Designing a nanobody against a putative pterin-4-alpha-carbinolamine dehydratase

How does a binder grip a surface that is charged in some places and almost bare of side chains in others? Our target, a putative pterin-4-alpha-carbinolamine dehydratase from Bacteroidota, presents a helix on which acids and a lysine sit beside alanines and glycine, with a strand nearby. Charged groups need polar partners, while small residues offer little to hold.

Target sequence: MKALTKDEIAGYLALNLKDWTFEGNAIKRDFKIETFVEAFSFMTAIALVLEKIDHHPDWSNSYNKVSIVLSTHSAKGITHHDIDLAEKIDGTYKRYAQ

Starting nanobody: QVQLVESGGGSVQAGGSLRLSCAASGYSVSTLTHGWFRQAPGKEREGVAALIWSTGLAYYADSVKGRFTVSLDNAKNTVYLQMNSLKPEDTALYYCAAFDPRQGGRITLESFVYWGQGTQVTVSA

Backbone model:
Amino acid sequence: MKALTKDEIAGYLALNLKDWTFEGNAIKRDFKIETFVEAFSFMTAIALVLEKIDHHPDWSNSYNKVSIVLSTHSAKGITHHDIDLAEKIDGTYKRYAQ
Amino acid sequence: QVQLVESGGGSVQAGGSLRLSCAASGYSVSTLTHGWFRQAPGKEREGVAALIWSTGLAYYADSVKGRFTVSLDNAKNTVYLQMNSLKPEDTALYYCAAFDPRQGGRITLESFVYWGQGTQVTVSA
Repeated sequence: MKALTKDEIAGYLALNLKDWTFEGNAIKRDFKIETFVEAFSFMTAIALVLEKIDHHPDWSNSYNKVSIVLSTHSAKGITHHDIDLAEKIDGTYKRYAQ
Repeated sequence: QVQLVESGGGSVQAGGSLRLSCAASGYSVSTLTHGWFRQAPGKEREGVAALIWSTGLAYYADSVKGRFTVSLDNAKNTVYLQMNSLKPEDTALYYCAAFDPRQGGRITLESFVYWGQGTQVTVSA
């Protein structure tokens, strides 16, 4: 599996991932949700997706904020797995957005 | 000085086709990555298609995949967007933009720094 080039990443971000940023060999997005319980529920919903595809982010939660960082460690960069997961995370977030 | 000028917009009935052109000056189209974007009234601007410099491959938003094709003509220094099977929801102001893949740092939607003025596409039911 090959890492994507910077201009491939720019294309994907521009097309379907406009709230994500590429920096330091990873793509990143911060999510703000109304309450802690909803933020935790959001993380739990994502965890079900992660378990199915066996691809796990670096992420953190502080109260109502969730920070998600995606990369493919074995490729030392971003692959289509990261792009696909980011799109699924954004789709899941729609249920929690306010 | 870098300039991008779109043309080819217009009105068409659903199911029709249009070809947009993005004439570039001040650089060679083969040296940058190009994107087509659109913005409907009251909506955020969204990416439609990208032609990637490093690979020569084209990527498309899911909403237009299979209907739109991006291409490049080095001799005319022009990027094209062929739009087939048009739908009313394709109605928007269409922009071409360019990204220099050699710039460092963060990459966001705002990393596309060269923009045309836009060309209007209207698709009636």

Each chain is numbered sequentially, with no antibody numbering scheme, and mutations always refer to the nanobody. All structures and outcomes here come from computation, and none from measurement.

1. Problem: Evaluate R106Y: is the predicted binder better, worse or equivalent? Solution: Far worse. Arg106, in CDR3, lies against the target's Thr21 and Glu23 and forms a salt bridge with the latter. Tyrosine replaces a flexible cation with a broad, neutral ring, which may fit this strand poorly. The variant cannot be placed reliably, so its new contacts are unknown.

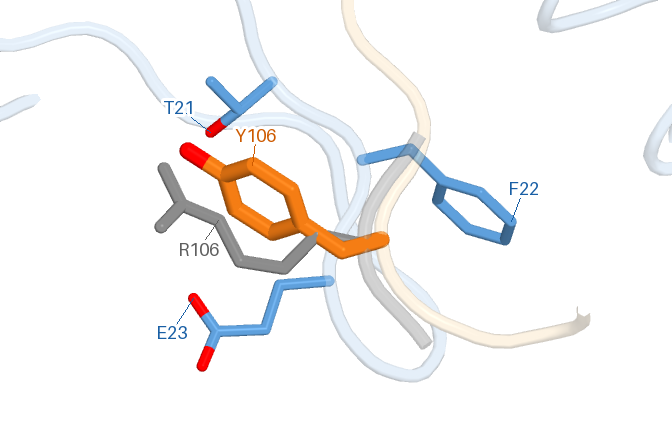
R106Y beside target Thr21, Phe22 and Glu23, with the old side chain gray, the new one orange and target residues blue. Only one of the repeated predictions is pictured each time, with dashes for its possible hydrogen bonds; the discussion ignores those that don't recur across predictions.

2. Problem: Does F112M cost us anything in predicted binding? Solution: Yes, a great deal. Phe112 of CDR3 rests on the target's Ala14, and with methionine no dependable complex emerges. A flat ring probably covers this low patch of helix better than a flexible chain does.

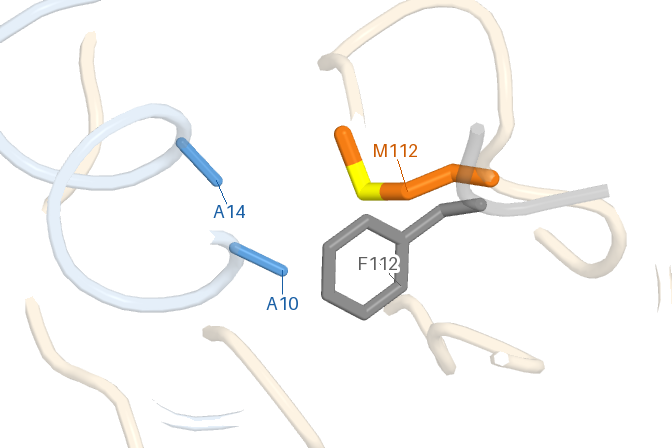
F112M with target Ala10 and Ala14.

3. Problem: If G104A were made, would you expect a stronger or weaker binder? Solution: Weaker, by prediction. Gly104 in CDR3 only grazes the target's Lys6, and the variant's position is uncertain. So slight a contact explains little, but the loop may need a backbone shape that glycine adopts more easily.

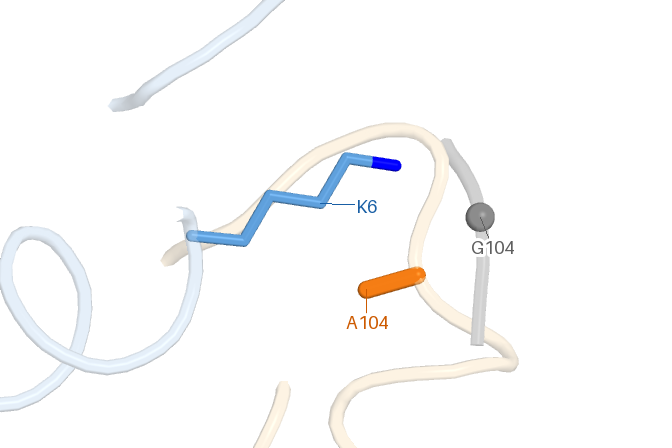
G104A with target Lys6.

4. Problem: Verdict on Y59T/I107V? Solution: Predicted to be detrimental. In CDR2, Tyr59 hydrogen-bonds to the target's Glu8 and leans on Glu8 and Tyr12. In CDR3, Ile107 touches target Lys6, Ala10 and Phe22, and its backbone bonds to that of Phe22. Both replacements shorten the reach, but with no trustworthy arrangement for the double variant, we cannot apportion blame.

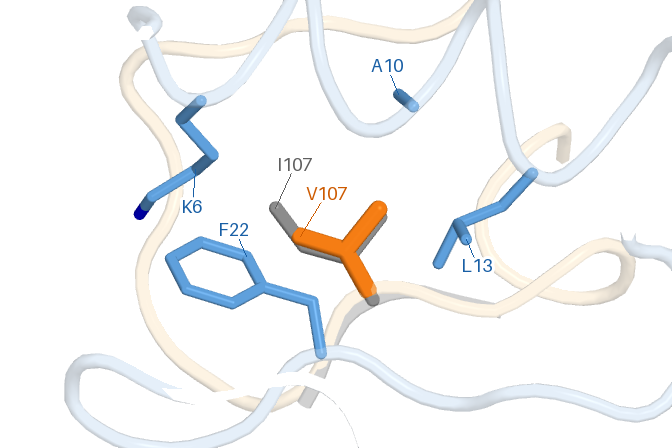
I107V with target Lys6, Ala10, Leu13 and Phe22.

5. Problem: Does R106P/L109V make this a better or a worse binder? Solution: A better one in the prediction, and both CDR3 mutations carry forward. Pro106 gives up arginine's salt bridge and its contact with target Thr21, yet still touches Glu23. Val109 keeps leucine's contact with target Ala14 and adds Lys18, while the binder's Pro101 gains a backbone hydrogen bond to target Lys6. The salt bridge is therefore dispensable here. Proline may steady the loop, though neither mutation can take the credit alone.

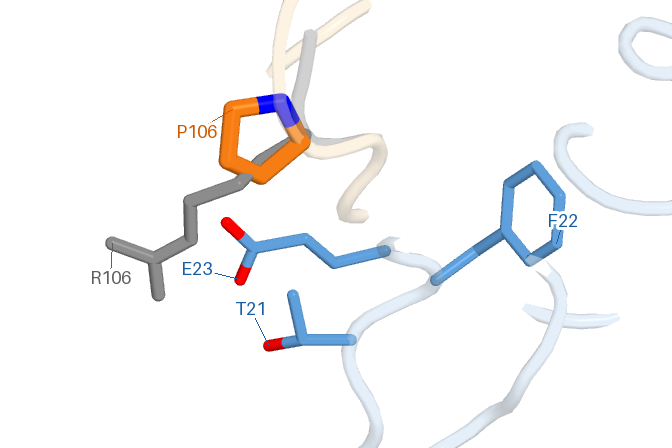
R106P with target Thr21, Phe22 and Glu23.

6. Problem: Rate A50P as positive, negative or null for predicted affinity. Solution: Strongly negative, most likely. Ala50, at the start of CDR2, just brushes the target's Gly11 and Leu15. Proline adds nonpolar bulk and restricts the backbone, and this variant finds no convincing placement. The contacts do not tell us why.

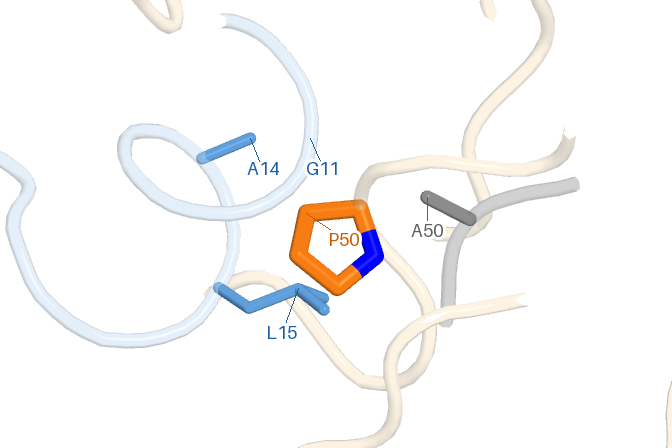
A50P, laid onto the earlier design's pose, with target Gly11, Ala14 and Leu15.

7. Problem: Evaluate F112L: better, worse or equivalent in the model? Solution: Far worse. In the best design so far, Phe112 spans the target's Ala10 and Ala14. Leucine, like methionine, leaves the complex poorly defined. Hydrophobicity alone seems insufficient, and the breadth of an aromatic ring probably matters.

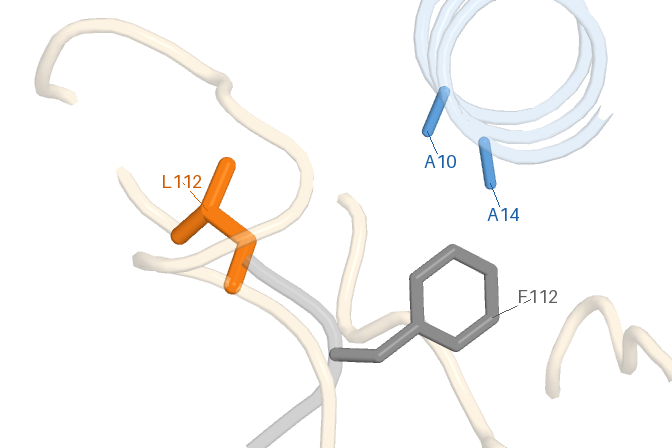
F112L with target Ala10 and Ala14.

8. Problem: Does I52E/S54T cost us any predicted binding? Solution: Yes, the loss is large. In CDR2, Ile52 lies against the target's Asp7 and Glu8, while Ser54 hydrogen-bonds to Thr5 and Asp7. The variant yields no reliable structure of the complex. Glutamate beside two acids could be repelled, and threonine's extra methyl could crowd the hydrogen bonds, but the pair does not separate these explanations.

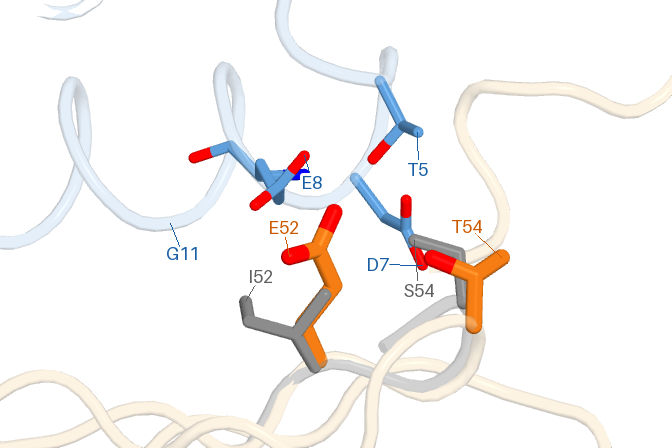
I52E/S54T, laid onto the earlier design's pose, with target Thr5, Asp7, Glu8 and Gly11.

9. Problem: With I107T, would you expect a stronger or weaker binder? Solution: Weaker, the model says. Threonine keeps the backbone bond to target Phe22 and the contact with Ala10, but loses isoleucine's packing against Lys6 and Phe22. Elsewhere, the binder's Trp53 and Ser54 replace Thr33 and Phe99 in packing against target Asp7, and Phe112 slips off Ala10. A small polar side chain probably suits this largely nonpolar niche poorly.

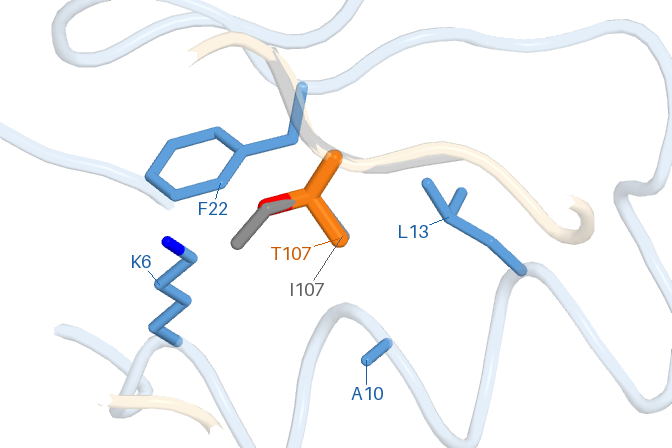
I107T with target Lys6, Ala10, Leu13 and Phe22.

10. Problem: Verdict on I52V? Solution: Predicted to be neutral, so Ile52 stays. Valine touches the target's Asp7 and Glu8 just as isoleucine does, although the binder's Tyr59 loses its packing against Glu8. The shorter branched side chain appears to be enough.

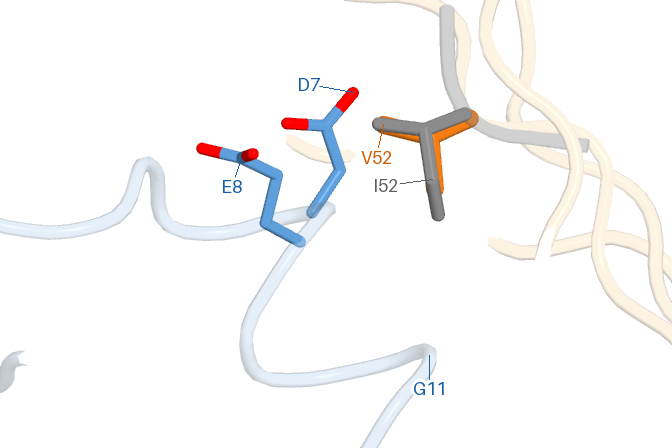
I52V with target Asp7, Glu8 and Gly11.

11. Problem: Does F112W make this a better or a worse binder? Solution: A better one, as computed, and it carries forward. Tryptophan keeps phenylalanine's contacts with target Ala10 and Ala14 and adds a hydrogen bond to the backbone of Ala10. The binder's Pro101 loses its backbone bond to target Lys6. Indole plausibly suits this patch because it combines a wide face to cover the alanines with an NH to engage the exposed backbone.

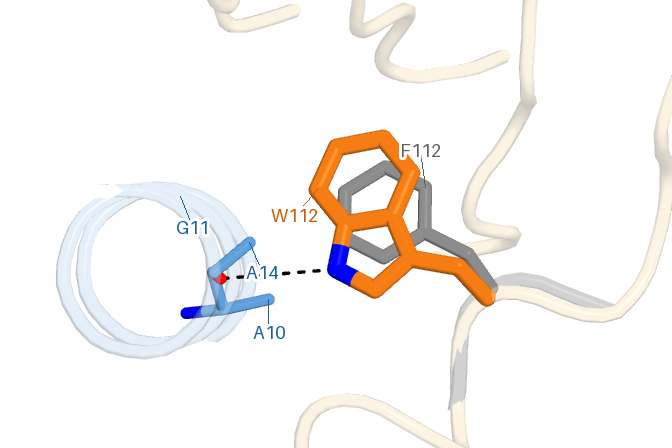
F112W with target Ala10, Gly11 and Ala14.

12. Problem: Rate I107V, on its own, as positive, negative or null for predicted affinity. Solution: Null, most likely, and Ile107 stays. Valine retains the contacts with target Lys6, Ala10 and Phe22, including the backbone bond, though the binder's Val109 lets go of target Lys18. Threonine is similar in size and fared worse, which suggests that nonpolar character matters here. Suspicion in variant 4 now shifts toward Y59T, although the surrounding sequence has since changed.

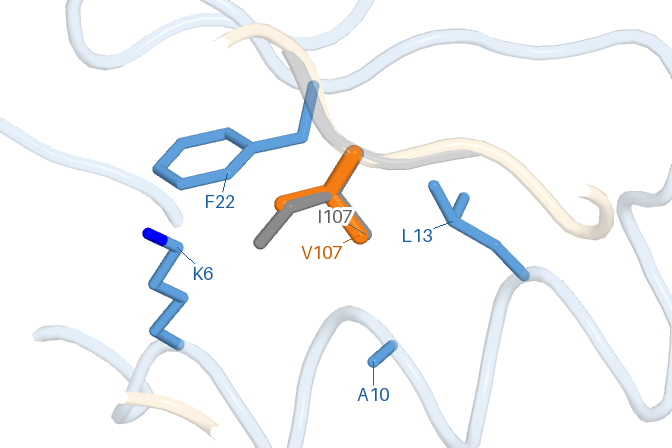
I107V with target Lys6, Ala10, Leu13 and Phe22.

13. Problem: Evaluate W53Q: is the predicted binder better, worse or equivalent? Solution: Better, and Gln53 joins the best design so far. Both residues at this CDR2 position make a backbone hydrogen bond to the target's Asp7, so the contacts do not explain the gain. Perhaps a smaller, polar side chain sits more comfortably beside an acidic surface.

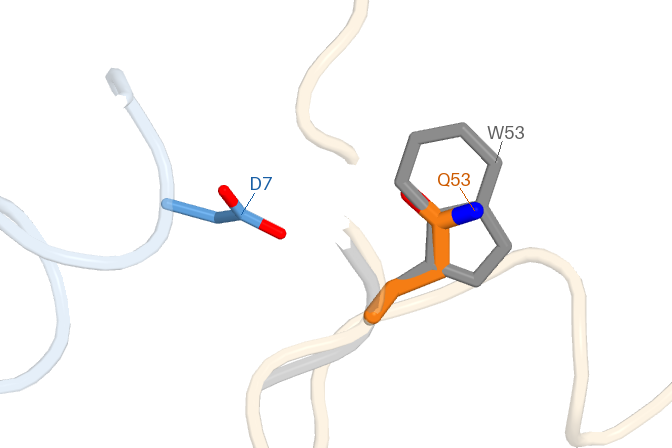
W53Q with target Asp7.

14. Problem: With Gln53 in place, does I107V cost us any predicted binding? Solution: No, binding holds in the model, and we keep isoleucine. Valine again preserves the packing against target Lys6, Ala10 and Phe22 and the backbone bond to Phe22. Isoleucine's extra carbon seems to add little.

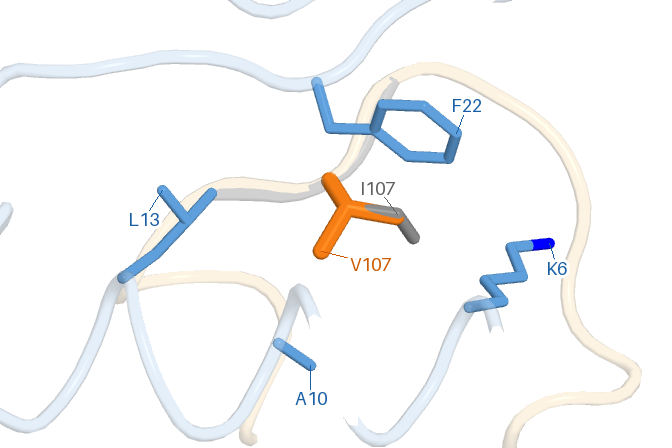
I107V with target Lys6, Ala10, Leu13 and Phe22.

15. Problem: If T108F were made, would you expect a stronger or weaker binder? Solution: Weaker, by prediction. Phenylalanine touches the target's Thr21, as threonine does, and finds no new partner. Meanwhile the binder's Pro101 loses contact with target Asp7, and Trp112 loses its hydrogen bond to Ala10. The bulky ring may nudge CDR3 out of position.

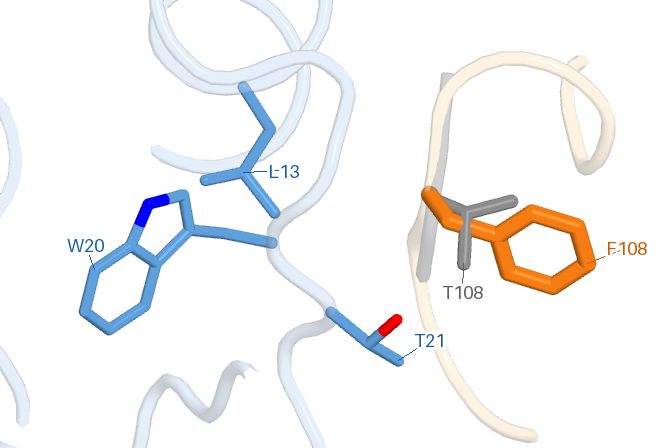
T108F with target Leu13, Trp20 and Thr21.

16. Problem: Verdict on A50P in the best design so far? Solution: Predicted to be beneficial, and it carries forward. Where alanine only skims the target's Gly11, proline settles against both Gly11 and Leu15, plausibly filling the space that glycine leaves open. The same mutation fared far worse in variant 6, before F112W and W53Q were present. Its effect appears to depend on the rest of the binder, though we cannot say which change makes the difference.

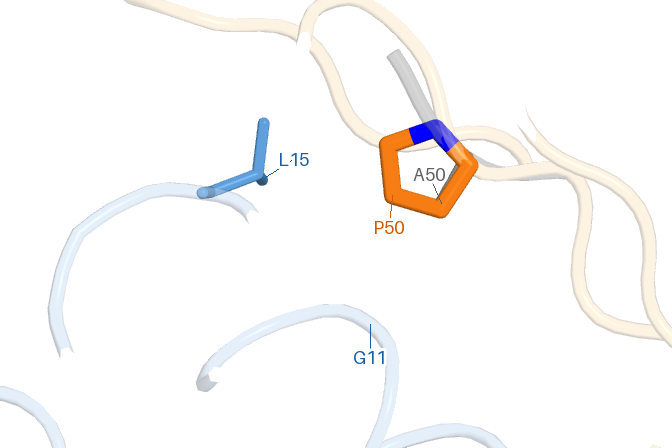
A50P with target Gly11 and Leu15.

17. Problem: Does T33N make this a better or a worse binder? Solution: A far worse one, as computed. At this CDR1 position, asparagine touches and hydrogen-bonds to the target's Asp7, as threonine does. However, the binder's Gln53 loses its backbone bond to Asp7, and Ser54 loses both its hydrogen bond and its packing with target Thr5. The longer side chain probably keeps its own bond at the expense of the neighbouring network.

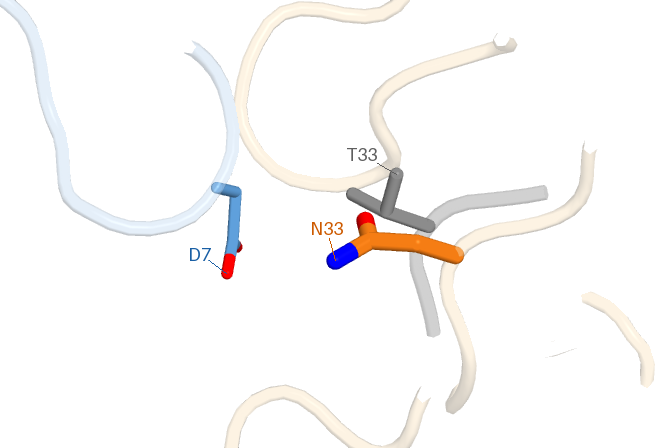
T33N with target Asp7.

The best design overall is variant 16, which carries A50P/W53Q/R106P/L109V/F112W. It is predicted to bind far better than the starting nanobody, and its interface is modelled with confidence.

Final nanobody: QVQLVESGGGSVQAGGSLRLSCAASGYSVSTLTHGWFRQAPGKEREGVAPLIQSTGLAYYADSVKGRFTVSLDNAKNTVYLQMNSLKPEDTALYYCAAFDPRQGGPITVESWVYWGQGTQVTVSA

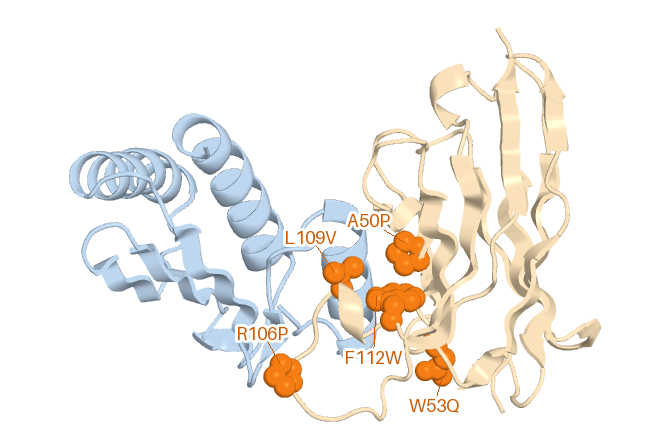
The final complex, with the target pale blue, the binder pale orange and side chains that differ from the start shown as orange spheres.

What does this target want from a binder? Around its Thr5, Asp7 and Glu8, the predictions favor a precise hydrogen-bond network supplied by the binder's Thr33, Ser54, Tyr59 and the backbone of Gln53, with isoleucine or valine at 52. Over the target's Ala10, Gly11, Ala14 and Leu15, they favor close nonpolar cover: a broad aromatic at 112, with tryptophan the best tried, and proline at 50 once Trp112 and Gln53 are present. Along the target's strand, they favor isoleucine or valine at 107, backbone-bonded to Phe22, with compact Thr108 and the Pro106/Val109 pair around it. The binder's Phe37, Glu44 and Phe99 also contact the helix or neighbouring Lys18, but their importance is untested.

The predictions argue against non-aromatic replacements at 112, threonine at 107, asparagine at 33, aromatic bulk at 106 or 108, and alanine in place of Gly104. They also disfavor the pairs I52E/S54T and Y59T/I107V, where an acid facing the target's acids and the loss of Tyr59 are the likely, though unproven, causes.